The target was a helix-turn-helix DNA binding domain protein from Caudoviricetes, the tailed bacteriophages, and the binder was a nanobody (VHH).

Target sequence: MSERDRALKLGLLLTLIEGWASRASLAGRLHMLVEEIDASAEWLAQHGFVTISVDDPISYRWAGGAEFEALWALLIPERPCPMRFRTTLRRPRKSSCNNPVAH

Starting nanobody: EVQLVESGGGVVQPGGSLRLSCAASGFTLSDYTMYWYRQAAGIERELIARIEEYGRAHYVDSVKGRFTISRDNSENTMYLQMNSLRAEDTGLYYCAKPRDKDSIFSLEAIWGQGTLVTVSS

Backbone model:
């Protein structure tokens, strides 16, 4: 899995979480090394997608200013994001760019 | 039926060594990125090492230089060689297989039952 794919995977999960997530929790859920979480989160924070906690165990949160599709367009500009975020409907059991939005 | 069975855990003194095995059945181990996790009491599982399909290995910094992941395709078995063991390496060690090949949208894995490693003086 490439560095680009790791950043997309982390970004997607963080858009689905309410609040902060610890680096250990994210690493376990994403099957990524904790250092890969840190590197991906730092890159995402540098580009305005993620906020990093400064006072607690290192934790990460989606910054909320941009949509996941903006991250996709930055990292894979040659292809549109196959996913549509639903802002008005509940998602079934996990929404992603590979799942069609059906309601 | 896909199964993963870990073995080789035990009690060892600090500075000691153990080799863990992960015997796979129901699939060809070398077709997948494979994972080693550990879980200390009261905390979440931690990914510590993975070996990619082409044999490239990656390690969390806390075990880098001390642990070596490998596999034997003829035995369909993955190994974790653990050297210079420390008290903080104590925990339940799991191997895991992703359900599907790598994808940014896949989070599911198949787990073994785990093998206990205790590092104590």
């Amino acid at each position: 899995m490439s560095e680009r794919d790791r950043a997309l995977k982390l970004g997607l999960l963080l858009t689905l979480i309410e609040g902060w997530a610890s680096r250990a929790s994210l690493a376990g859920r994403l099957h990524m090394l904790v250092e890969e979480i840190d590197a991906s989160a730092e890159w995402l924070a540098q580009h305005g997608f993620v906020t990093i906690s400064v006072d607690d165990p290192i934790s990460y949160r989606w910054a909320g200013g941009a949509e996941f599709e903006a991250l996709w367009a930055l990292l894979i500009p040659e292809r549109p994001c196959p996913m549509r975020f639903r802002t008005t409907l509940r998602r079934p059991r996990k929404s992603s760019c590979n799942n069609p939005v059906a309601h | 039926e896909v199964q993963l069975v870990e073995s080789g855990g035990g009690v060892v003194q600090p500075g000691g060594s153990l080799r863990l095995s992960c015997a796979a059945s129901g699939f060809t181990l070398s077709d997948y990125t494979m994972y080693w996790y550990r879980q200390a009491a009261g905390i979440e599982r931690e990914l510590i090492a993975r070996i990619e399909e082409y044999g490239r290995a990656h390690y969390v910094d806390s075990v880098k230089g001390r642990f070596t992941i490998s596999r034997d395709n003829s035995e369909n078995t993955m190994y974790l060689q653990m050297n210079s063991l420390r008290a903080e390496d104590t925990g339940l060690y799991y191997c895991a297989k992703p359900r599907d090949k790598d994808s940014i949208f896949s989070l599911e894995a198949i787990w073994g039952q785990g093998t206990l490693v205790t590092v104590s003086s």

Residues are numbered sequentially along each chain, not by an antibody scheme. The site comprised the target loop H31, M32 and L33, the helices flanking it, and an N-terminal helix bearing D5, L8, K9 and L12, with W72 nearby. In the starting complex, binder Y35, Y37, L47 and W111 gathered around target H31, binder R50 formed a salt bridge with target E36, and CDR3 lay against the N-terminal helix. All structures and outcomes described here were computed, and none was verified experimentally. Each variant was made from the best design at that point, called the template.

## S103E+L107N

The CDR3 edits S103E+L107N improved predicted binding, and the variant became the template. Binder S103 had only grazed target K9, whereas E103 made a backbone hydrogen bond to it, despite lying near the like charge of target D5. Binder N107 exchanged the leucine's packing on K9 for a hydrogen bond and kept the contacts with target L30 and H31. Polar partners plausibly suited the lysine, but neither edit could be credited alone.

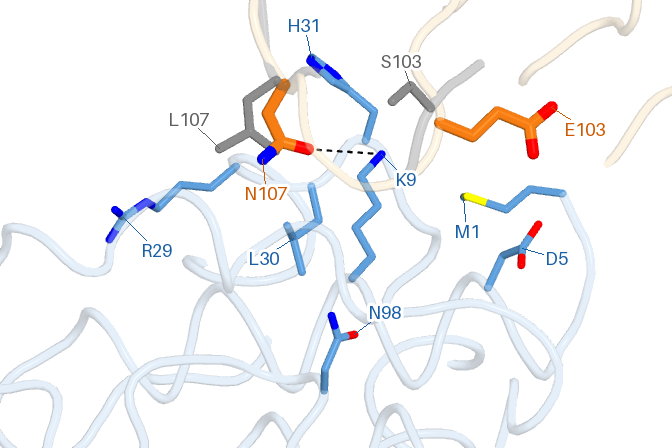
S103E+L107N is shown near target D5, K9, L30 and H31, with old side chains in gray, new ones in orange and target residues in blue. These views use one predicted model apiece and draw its polar contacts as dashes; a bond that most other predictions lack is treated as absent in the text.

## Y35K+E108R

Y35K+E108R was far inferior to the template by the score. Binder Y35 in CDR1 had rested against target H31, which E108 in CDR3 only brushed, and the variant could not be placed reliably on the target. Loss of the aromatic ring or added positive charge around the histidine may have been responsible.

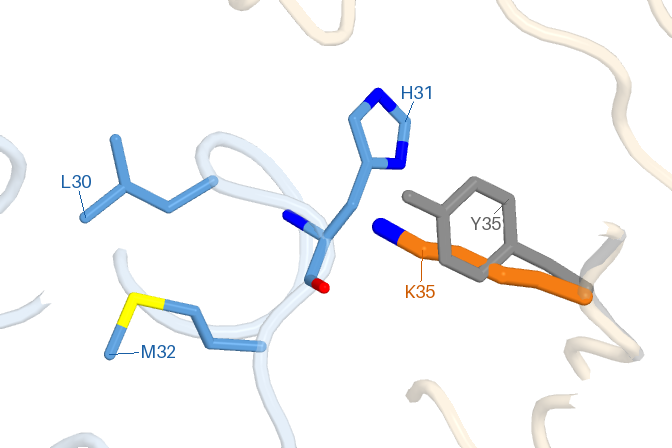
Y35K is overlaid on the template's pose beside target L30, H31 and M32.

## Y35L+R50K

Predicted binding was reduced by Y35L+R50K. Binder L35 still met target H31, and K50 in CDR2 preserved the salt bridge to target E36, while K50 and binder V60 both gained packing against target L33. These contacts did not explain the decline, although a leucine may cover a histidine ring less well than a flat aromatic side chain does.

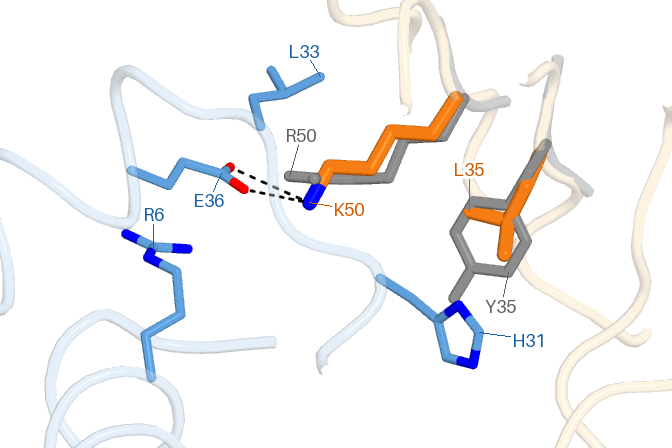
Y35L+R50K is shown with target R6, H31, L33 and E36.

## S106R

S106R, in CDR3, was predicted to be damaging. In the template the serine made only marginal contact with target K9, and the arginine did the same. A positive charge near that lysine may have been unfavorable, but no change in contacts accounted for the result.

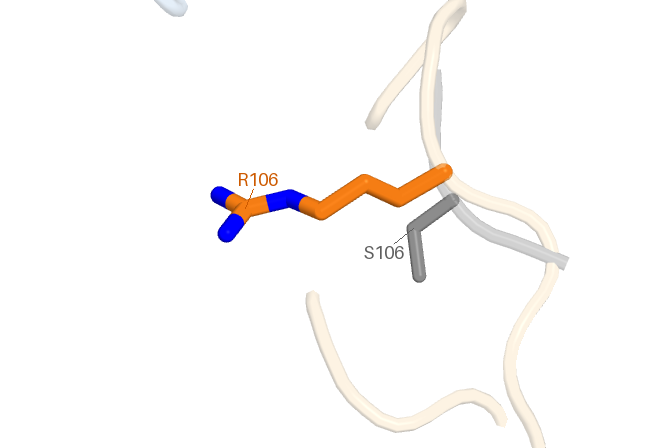
S106R is shown with no target residue near enough to be drawn.

## Y35G+I104N

Y35G+I104N was expected to reduce affinity sharply. The edits removed the binder ring lying against target H31 and put a polar amide in place of the CDR3 isoleucine that had packed against target D5 and L8. No dependable binding pose emerged. Both edits gave up nonpolar surface, and their effects could not be separated.

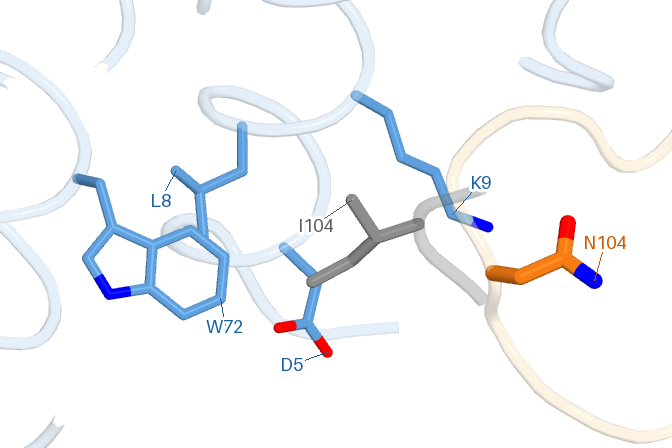
I104N is shown among target D5, L8, K9 and W72.

## Y35D

On its own, Y35D was predicted to be severely damaging. The tyrosine's contact with target H31 gave way to an uncertain placement of the whole nanobody. An aspartate can in principle pair with a histidine, so the result suggested that this position depended more on a broad packing surface than on a charged partner.

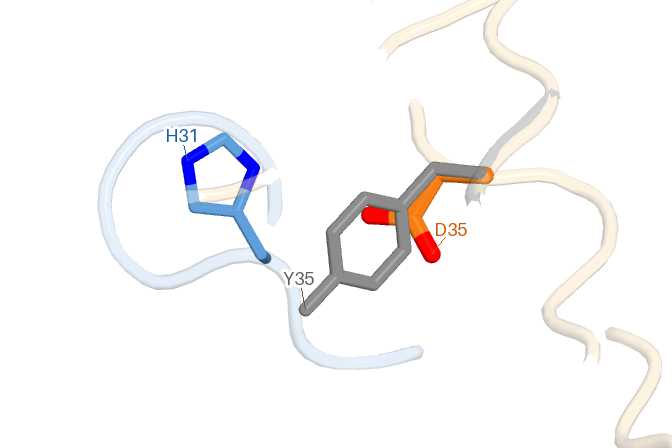
Y35D is superimposed on the template's pose next to target H31.

## Y35W

Y35W was superior by the score and was carried forward in the template. Like the tyrosine, binder W35 lay against target H31, while binder N107 lost its packing on target L30. The larger indole probably covered the histidine more fully, enough to outweigh that loss.

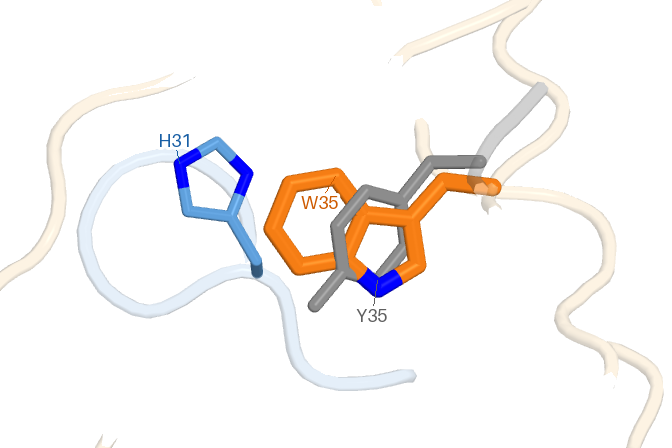
Y35W is shown beside target H31.

## R50W

With R50W, predicted binding was greatly reduced. Binder R50 had paired with target E36 while sitting close to the like charge of target R6, and the variant had no well-defined pose. Tryptophan removed any repulsion from R6, but it could not form the salt bridge, and its rigid bulk may have fitted poorly.

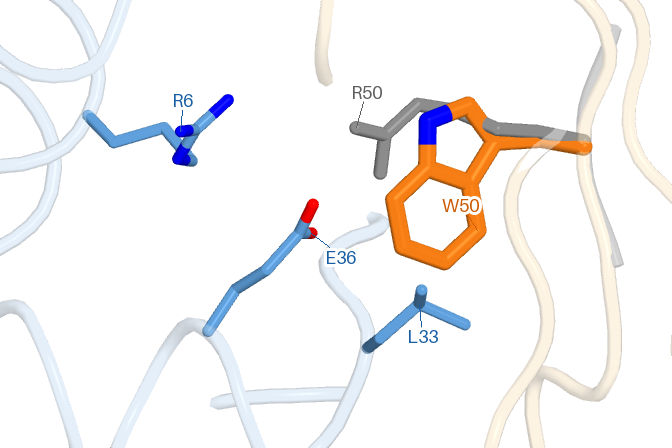
R50W is overlaid on the template's pose with target R6, L33 and E36.

## W35N

The W35N variant was far inferior by the score. Without the indole that had rested on target H31, the nanobody could not be positioned with confidence. Asparagine is neutral yet fared badly, as aspartate had, which pointed to small size or polarity as the difficulty more than to negative charge.

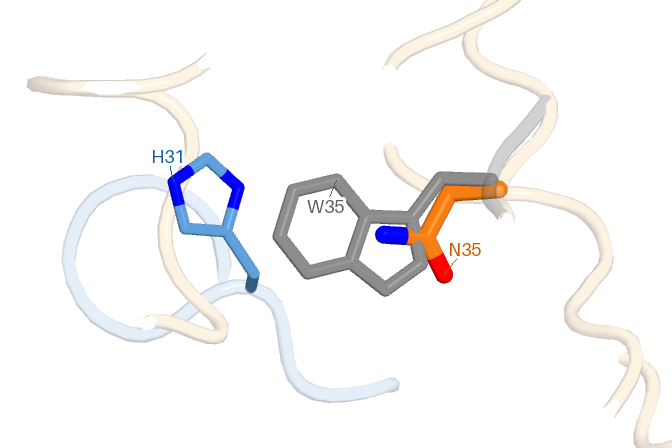
W35N is laid onto the template's pose beside target H31.

## A109N

A109N, in CDR3, was expected to reduce affinity greatly. The alanine had only skimmed target H31, yet its replacement left no reliable model of the complex. So light a contact did not explain the size of the effect. There may have been too little room for a larger, polar group beside the histidine.

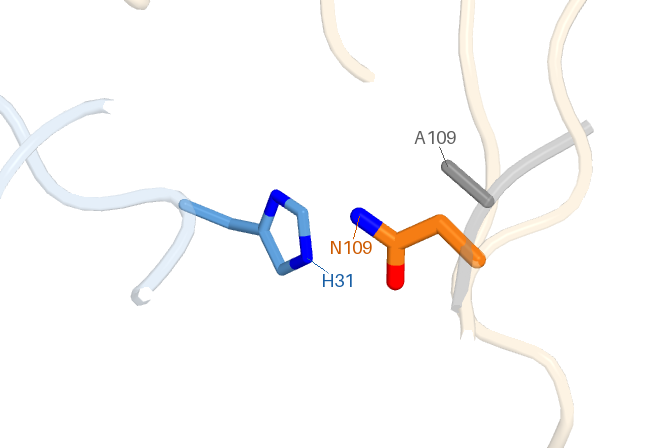
A109N is shown next to target H31.

## Y59F

Y59F was predicted to be tolerated, with no clear gain, and the template kept its tyrosine. Either ring at this CDR2 position made only glancing contact with target L33. The hydroxyl that distinguishes them therefore appeared to contribute little to the interface.

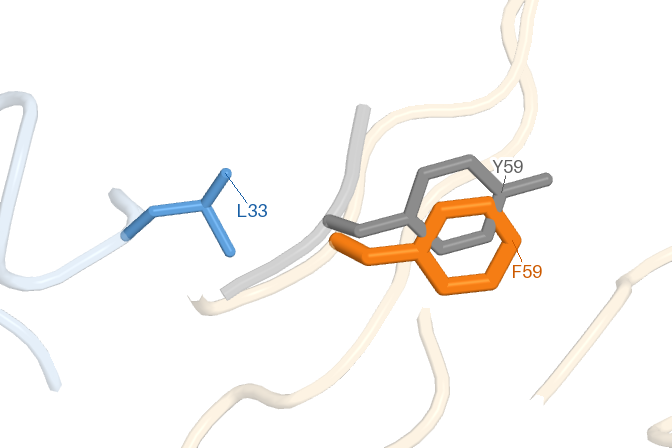
Y59F is shown near target L33.

## I104V

I104V was predicted to be advantageous and entered the template. The valine, shorter by one carbon, retained the packing against target D5, and the neighboring binder F105 gained a contact with target F85. The smaller side chain may have let CDR3 settle so that the phenylalanine reached more of the hydrophobic surface.

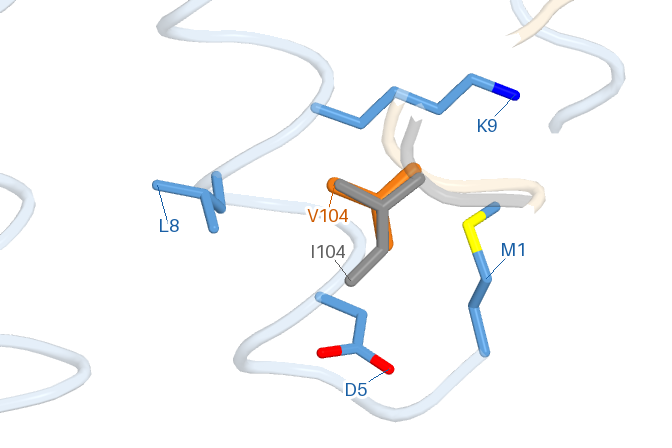
I104V is shown with target M1, D5, L8 and K9.

## A109G

Predicted binding fell steeply with A109G. Glycine, like alanine, scarcely reached target H31, and binder E44 gained packing against target S25, so the contacts offered no explanation. Removing the methyl group may have loosened the base of CDR3. Together with A109N, this suggested a position closely fitted to alanine.

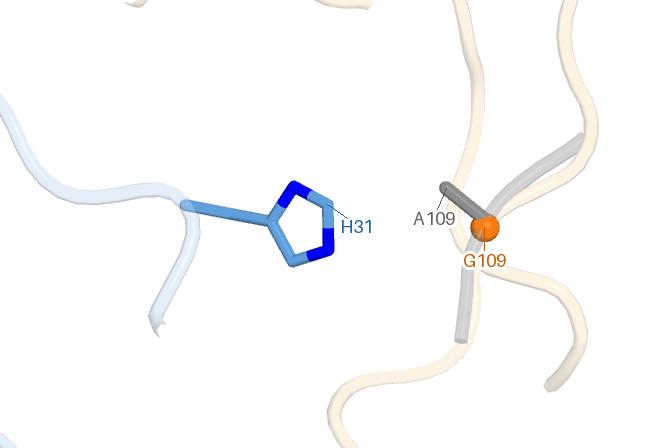
A109G is shown beside target H31.

## R99V

R99V left predicted binding essentially unchanged and was not adopted. Neither arginine nor valine at this CDR3 position made a persistent contact with the target, which probably explained why a large change in charge and shape mattered so little.

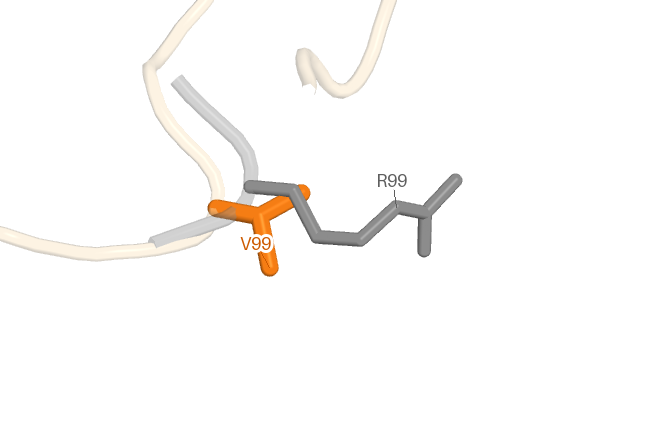
R99V is shown without target residues, as none lay close enough to draw.

## R50F

R50F was predicted to be highly damaging. The edit removed the charge that had paired with target E36 near target R6, and no trustworthy pose was obtained. Because phenylalanine is smaller than tryptophan and fared similarly, loss of the salt bridge seemed the likely common cause, although a poor fit for aromatic rings remained possible.

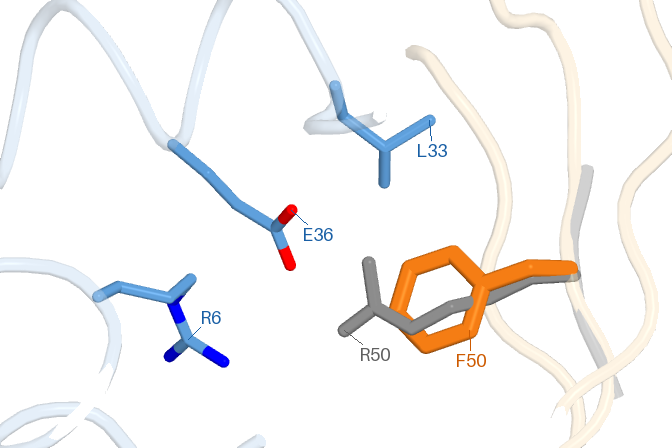
R50F is superimposed on the template's pose with target R6, L33 and E36.

## W35A

A large loss of affinity was expected from W35A. Only a methyl group remained where the indole had met target H31, and the arrangement of the complex became uncertain. Since alanine is nonpolar, polarity alone could not account for the losses at binder position 35, and inadequate coverage of the histidine was the more consistent reading.

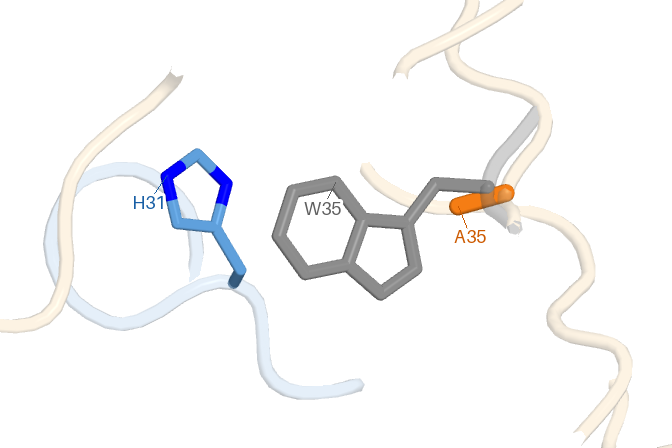
W35A is overlaid on the template's pose next to target H31.

## S106N

By the score, S106N was about level with the template, which retained its serine. The slight contact with target K9 disappeared, and the asparagine found no stable partner, while binder F105 gained packing against target L8. Binder position 106 thus seemed to accept a modest neutral side chain more readily than the long, charged arginine.

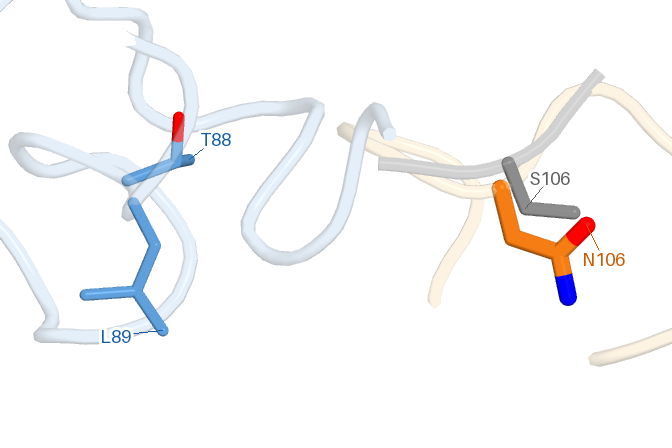
S106N is shown with target T88 and L89.

## F105T

F105T was inferior by the score. The CDR3 phenylalanine had spanned target L12, W72 and F85, whereas threonine reached only F85. A short, partly polar side chain was presumably unable to cover this patch of aliphatic and aromatic residues.

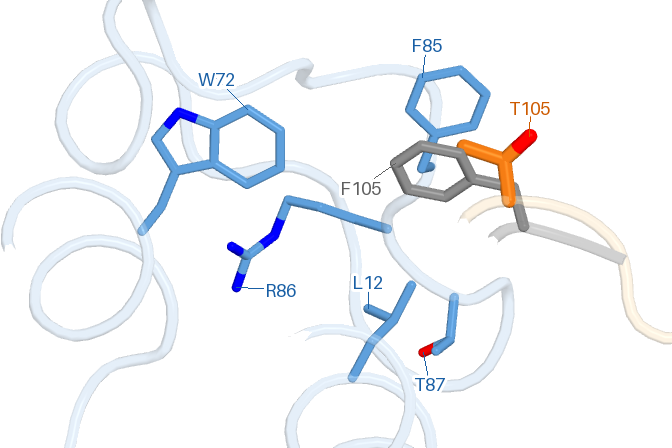
F105T is shown among target L12, W72, F85, R86 and T87.

## E52T+V104L

E52T+V104L strongly reduced predicted binding. In the template, binder E52 in CDR2 had lightly touched target M1, and binder V104 had rested on target D5. The variant yielded no convincing pose. Leucine is longer than valine and branches farther from the backbone, so it may have displaced CDR3, but the loss of the glutamate could equally have contributed.

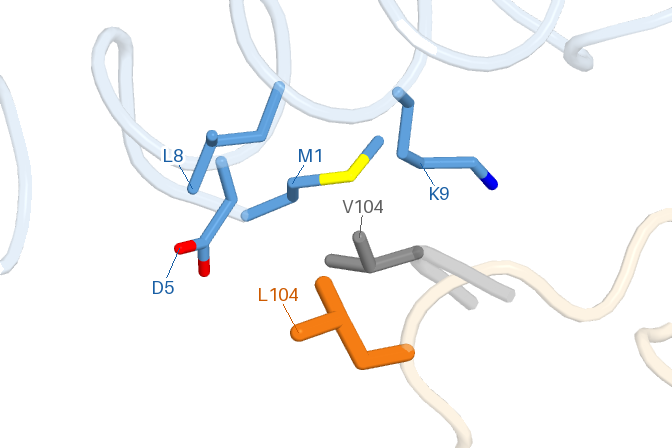
V104L is shown near target M1, D5, L8 and K9.

## The resulting design and the target's preferences

The best design carried Y35W+S103E+I104V+L107N. It was far superior to the starting nanobody by the score, and its interface was predicted with moderate confidence.

Final nanobody: EVQLVESGGGVVQPGGSLRLSCAASGFTLSDYTMWWYRQAAGIERELIARIEEYGRAHYVDSVKGRFTISRDNSENTMYLQMNSLRAEDTGLYYCAKPRDKDEVFSNEAIWGQGTLVTVSS

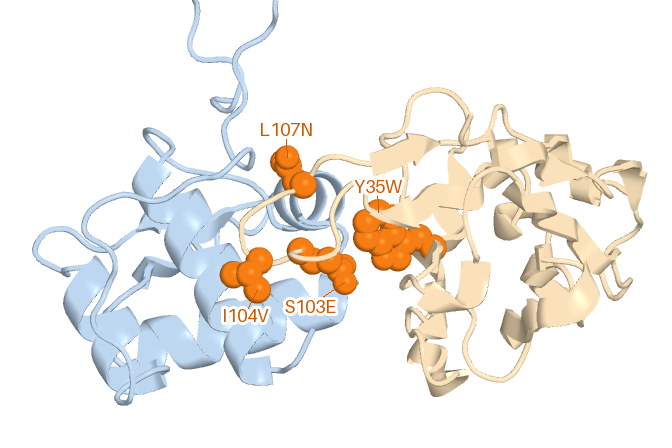
The final complex is shown with the target in pale blue, the binder in pale orange and the side chains that differ from the start as orange spheres.

The predictions favored a binder that surrounded target H31 with large aromatic side chains, with tryptophan ahead of tyrosine at position 35. Binder Y37 and the backbone contact of N107 supplied hydrogen bonds to that histidine, W111 packed against it, and L47 extended across target H31, M32 and L33, although these framework residues were never varied. At binder position 50, they favored arginine paired with target E36. Lysine kept that salt bridge but was tested only within an inferior double edit.

In CDR3, the predictions favored a compact valine at 104 against target D5, a phenylalanine at 105 across target L12, W72 and F85, and alanine at 109. The polar pair E103 and N107 was also preferred, with E103 making a backbone hydrogen bond to target K9. The edits to avoid were small side chains at binder position 35, aromatic rings at 50, a short polar residue at 105, arginine at 106, and glycine or asparagine at 109. Y59F, R99V and S106N, all at positions with little or no target contact, were predicted to be tolerated without benefit.